Side chains at the interface of a minibinder and an actinomycete cyclase

A tyrosine on a strand of the target, a cyclase from Actinomycetes, offers a binder both an aromatic ring to lean on and a backbone to pair with. Around it lie a charged stretch of helix and loop and both ends of the target chain.

The target sequence is: MFALQIEHAVKDFDMWKAVFDRDPADRAGSGVVAYRIGRPVEDEKYIVVELDFERRDQAEAFLAKLRSSVWDSPDVAPALAGSPQTRVIELVR

The 67-residue minibinder starts as: FARLRRRAREAGIRAVVRATRARNGRPQYPVLFTGERRDGRPMYQEYTFNRNLSDDEIDIAIARLLR

A model of the two together, with the target as the first chain:
């Protein structure tokens, strides 16, 4: 399994979460198996998300879709602040 | 999700499974995990699953929860 790790600042957490829950990129249809959401204990205007995939190519394709269809669109992602930092990792036992 | 719950319990982790739906109608399964990490610190995490897991995927998930 592989995970896409995403972190970025937000203008408002609840505003961001409402968009995340609307799922504009279609997580399940993109092969996301599971996900989890966090915030740094010292910074509530920042999110950390990890999304799990069966294959690496699914993680990379979903990241490309987020960049092209979500993060570049202020109408879709009005709560986005700054530039997302991302990493694809292999999950090990 | 019976296999995930059983395998978690065998590792000392409690898993509480819910069923819900995303806005596009796809099923979702929020699972709250509680227990202790390998160093004894408390572990409390929620994962939202979009499907049941294979045995390999369960092993990976449990190992990560215990780290």

The binder's fourth strand pairs its backbone with that tyrosine, Y35, through T48, while its second helix lies against target M1, L91 and R93. Each round mutates the incumbent, the best design so far. All structures and effects on binding are computed estimates that no experiment has tested.

What does Q28→L/F49→M do to the starting design? The variant scores far below it. Binder Q28, on the third strand, only grazes target R27 and Y35, while F49 on the fourth rests against target A34. No reliable binding arrangement emerges after the change. Losing the flat ring may matter, but the two mutations cannot be separated.

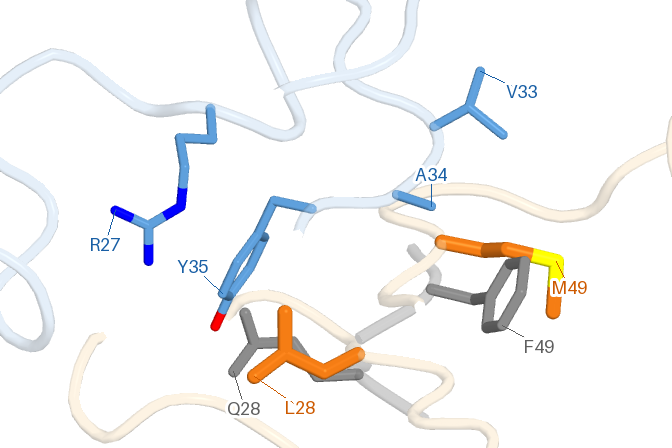
Q28→L/F49→M is laid onto the earlier pose, with old side chains gray, new ones orange and target R27, V33, A34 and Y35 blue. Each close-up shows one of several predicted models, with close polar atoms joined by dashes; the description keeps to bonds found in a majority of the models.

How does R26→A/R64→M fare? Predicted binding is greatly reduced. Binder R26, on the third strand, forms a salt bridge with target D26 and touches A28. Binder R64, on the second helix, pairs with target E50 and meets L91, though it sits near the like-charged R36. The variant cannot be placed with confidence, plausibly because both charge partners for the target's acids are gone.

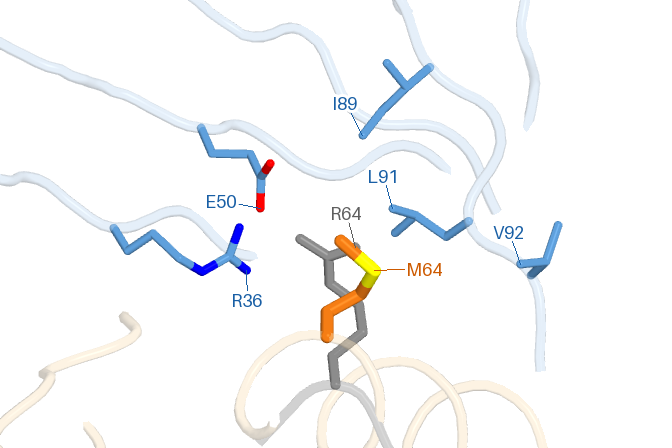
R64→M is shown with target R36, E50 and L91.

What about R26→Y/E57→V? This pair is far inferior by the score, and its position on the target is uncertain. Tyrosine cannot reproduce the charge pairing with target D26. Valine, a poor helix former, replaces a second-helix glutamate that lies against target M1. Either could be responsible.

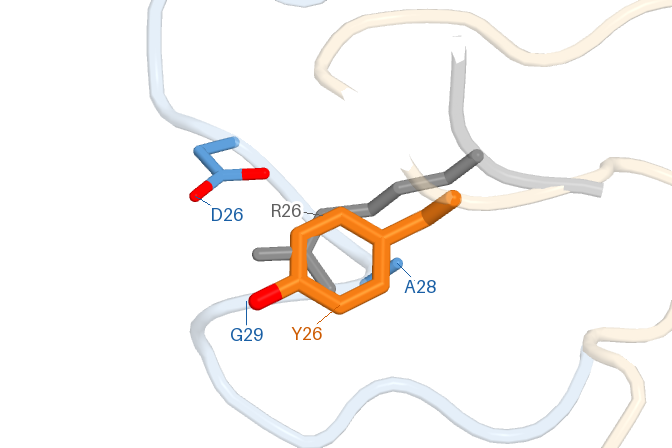
R26→Y appears beside target D26, A28 and G29.

What is the effect of D59→N alone? The predicted effect is strongly negative. This second-helix position only brushes target R93, before and after. Elsewhere, binder N24 trades its hydrogen bond to target D26 for one to the D23 backbone, and binder R23 and R67 gain contacts with target D21 and R93, respectively. These shifts do not explain so large a drop, although losing negative charge near R93 may contribute.

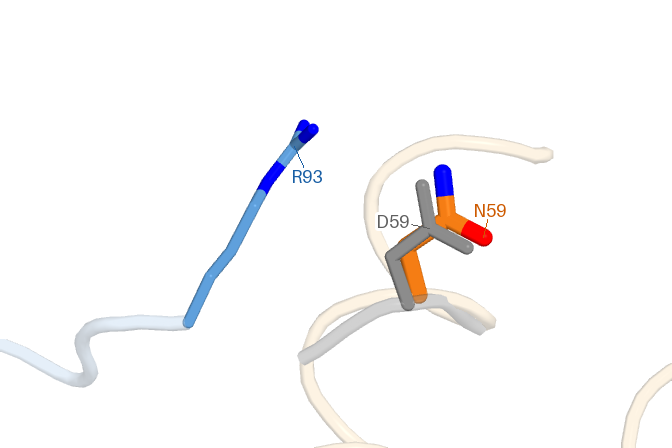
D59→N is drawn with target R93.

Where does R23→E/D59→W rank? It scores far below the starting design, with no dependable model of the complex. Binder R23, in a loop, originally leans on target R22, whose acidic neighbors D21 and D23 might repel a glutamate. Tryptophan also replaces the acid near target R93, so the cause remains ambiguous.

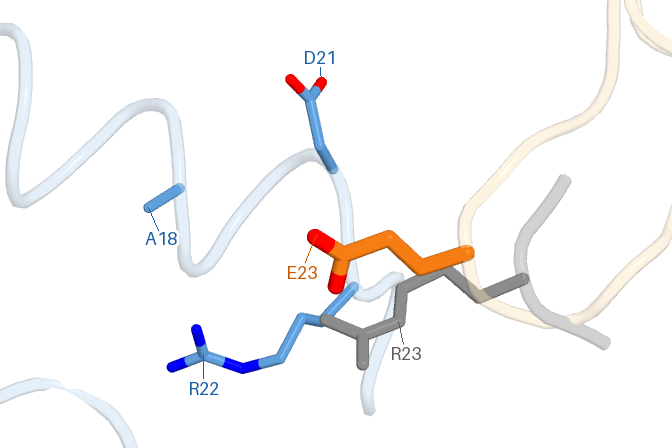
R23→E is shown with target A18, D21 and R22.

What happens with R23→P/E46→F? Predicted binding is improved, and the variant becomes the incumbent. Proline keeps the contact with target R22 and adds D21, while position 46 on the fourth strand still only skims target Y35 and R36. Binder N24 moves its hydrogen bond from target D26 to D23, and binder R67 gains one to the backbone of target R93. Proline may steady the loop, though this round does not isolate it.

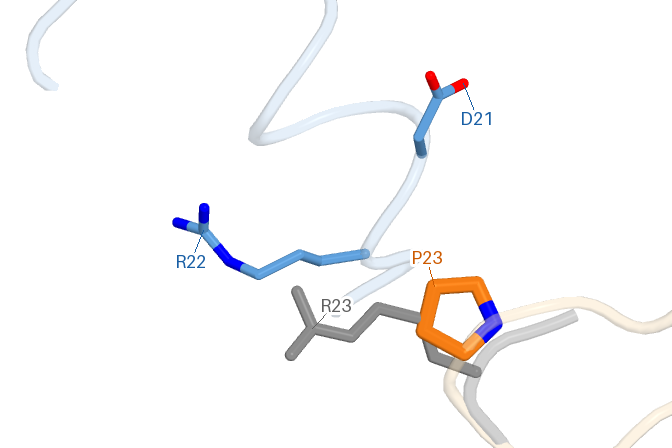
R23→P appears next to target D21 and R22.

How does E57→D/D59→N compare? It scores far below the incumbent. The shorter acid at 57 still touches target M1 but now sits near the like-charged E54, while position 59 remains barely in reach of target R93. Binder D56 loses its salt bridge to R93, although binder R51 gains one to E54. D59→N was harmful alone, so it could account for much of the loss.

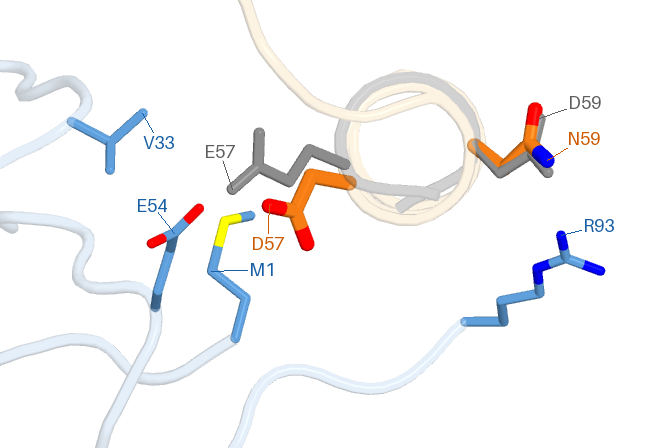
E57→D/D59→N is drawn with target M1, E54 and R93.

What follows from P23→K/N24→H? The predicted effect is negative. Lysine gives up proline's packing against target D21 and R22, instead touching D23 and hydrogen bonding to the D21 backbone. Histidine, replacing an asparagine bonded to target D23, bonds to that residue's backbone and rests against D23 and D26. Binder R67 also loses its hydrogen bonds to the target's tail, though binder D59 gains a salt bridge there. A more flexible loop is one possible cause.

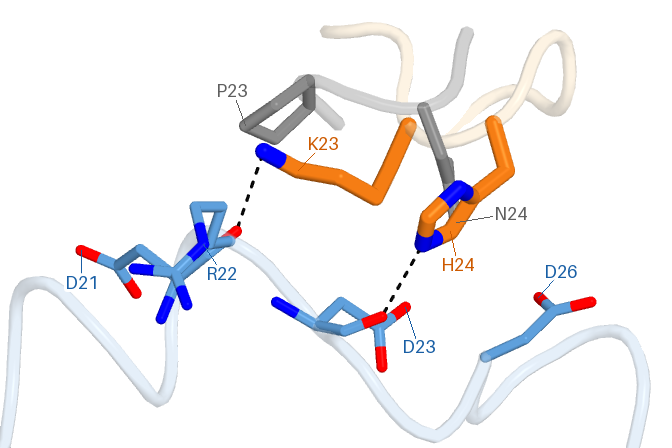
P23→K/N24→H is shown with target D21, R22, D23 and D26.

How does the design respond to R26→T/D56→K? Predicted binding is reduced. Short, neutral threonine loses the salt bridge to target D26 and hardly reaches A28. On the second helix, lysine loses aspartate's bridge to target R93 and finds no lasting partner. Binder D59 picks up a bridge to R93, apparently without making up the difference.

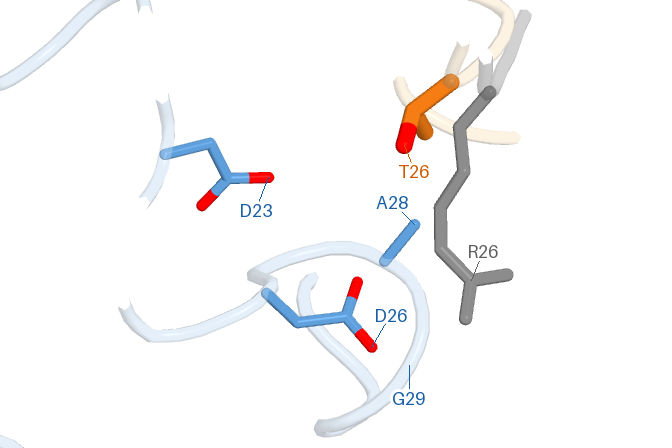
R26→T appears with target D23, D26 and A28.

What does D59→N/R64→E bring? The variant is far inferior by the score. Reversing the charge at 64 removes the clash of charges with target R36, but also the salt bridge to E50 and most of the packing against L91. Binder R67 loses its bonds to the target's tail, and N59 only grazes target R93. Because D59→N is present, the cost of the reversal itself is unknown.

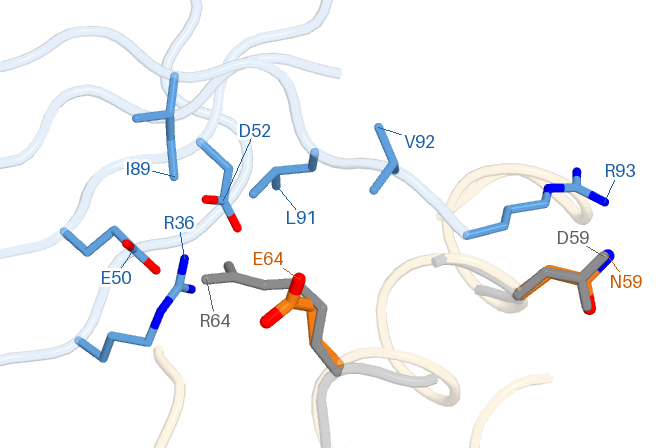
D59→N/R64→E is drawn with target R36, E50, L91 and R93.

And N50→Y, in the loop after the fourth strand? It scores above the incumbent and is carried forward. Asparagine touches target A28 and hydrogen bonds to the V32 backbone. Tyrosine instead bonds to target R27 and nestles against R27, A28, V32 and Y35, preserving the backbone pairing with V33. The gain belongs to this one mutation, probably because the ring fills the space between the target's helix and strand.

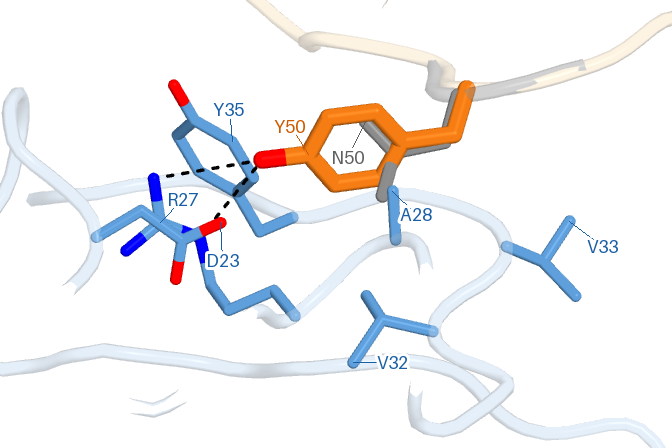
N50→Y is shown among target R27, A28, V32, V33 and Y35.

What comes of F46→E/A61→V? The predicted effect is positive, and both mutations are kept. Position 46 returns to glutamate, still scarcely touching target Y35 and R36. On the second helix, valine just reaches target M1, where alanine had no steady contact. The contacts explain little; a better-packed helix or a more suitably polar strand surface are possibilities.

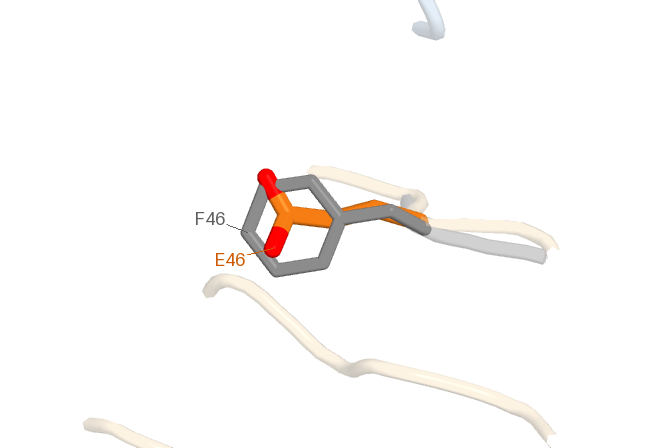
F46→E is shown with no target residue close enough to draw.

What does R26→K do? Predicted binding is essentially unchanged, and the incumbent keeps its arginine. Lysine lacks the salt bridge to target D26 and only brushes A28 and G29. Meanwhile, target E54 gains a bridge to binder R51 but also comes near binder E57. The particular bridge to D26 thus seems dispensable, perhaps provided a long, positive side chain stays nearby.

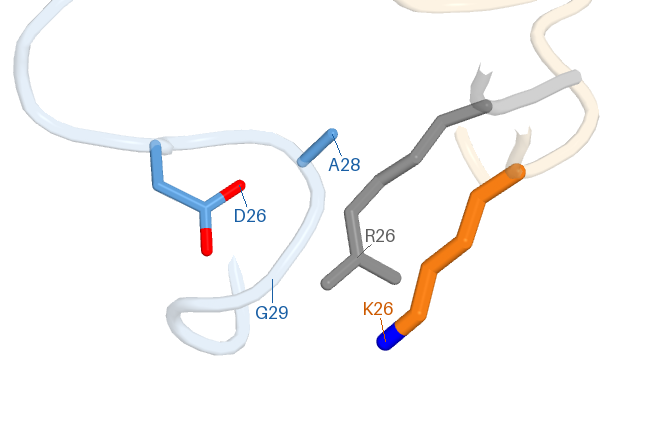
R26→K appears beside target D26, A28 and G29.

Where does R26→P/Y50→F stand? It is inferior by the score. Proline touches target A28 but offers D26 no charge, and it generally fits strands poorly. Phenylalanine keeps the ring's packing and adds target V33, yet has no hydroxyl to bond with R27. Binder P23 also slips off target D21 and R22. Either mutation could underlie the decline.

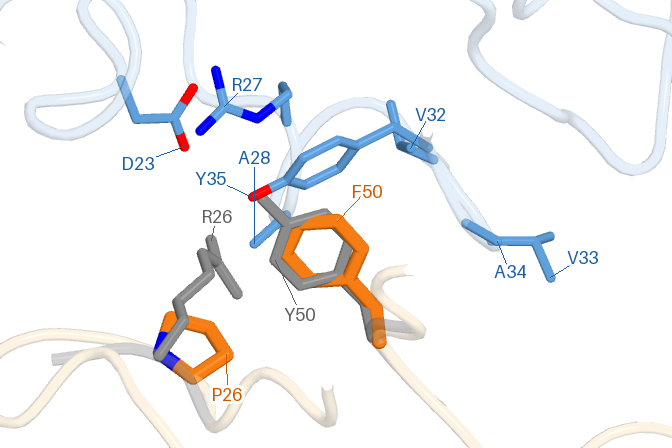
R26→P/Y50→F is drawn with target R27, A28, V32, V33 and Y35.

What is the result of R5→E/P23→E? Predicted binding is reduced. Position 5, on the first helix, makes no sustained target contact in either form. Glutamate at 23 only skims target D21, R22 and D23, where proline sat against the first two. As in the fifth round, an acid may be ill suited to this acidic patch, though an indirect effect from position 5 is possible.

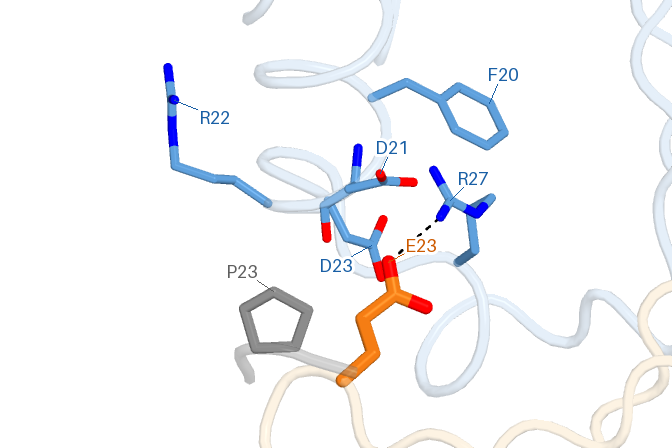
P23→E is shown with target D21, R22 and D23.

How does E57→P/A63→L perform? It scores below the incumbent. Both second-helix positions keep their partners, target M1 and R93 respectively. Binder R51 and L53 gain contacts with target E54 and V33, while binder P23 loses target R22. The contacts give no clear reason, although proline might alter the helix's first turn.

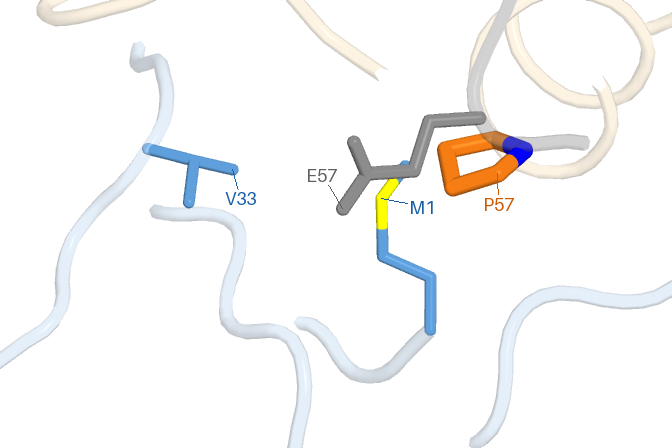
E57→P appears with target M1 and V33.

The best design overall comes from the twelfth round. It differs from the start by R23→P/N50→Y/A61→V, scores far above it and has a confidently modeled interface.

Its sequence is: FARLRRRAREAGIRAVVRATRAPNGRPQYPVLFTGERRDGRPMYQEYTFYRNLSDDEIDIVIARLLR

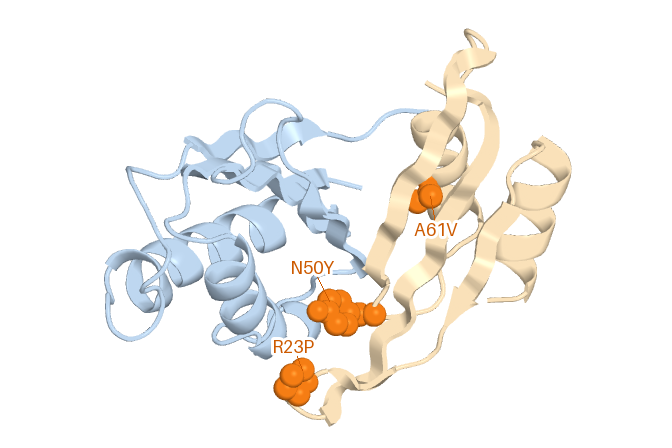
The whole final complex has the target in pale blue, the binder in pale orange and the side chains that differ from the start as orange spheres.

The predictions favor a binder that pairs its backbone with target Y35 and V33 through positions 48 and 50, with aromatic Y47 and F49 lying against target R36 and A34. Tyrosine at 50 is the best-supported improvement, combining broad packing with a hydrogen bond to target R27. Facing the target's D21 to D26 stretch, the preferred designs carry proline at 23, asparagine at 24 and arginine or lysine at 26.

Along the second helix, they place hydrophobic I60 against target M1 and L91, with valine beside it at 61, acids at 56 and 59 for target R93, and arginine at 64 for target E50. The clearest predicted liability is neutralizing binder D59. Paired mutations also argue, less firmly, against an acid at 23, a neutral residue at 26, and replacing binder F49, E57 or R64.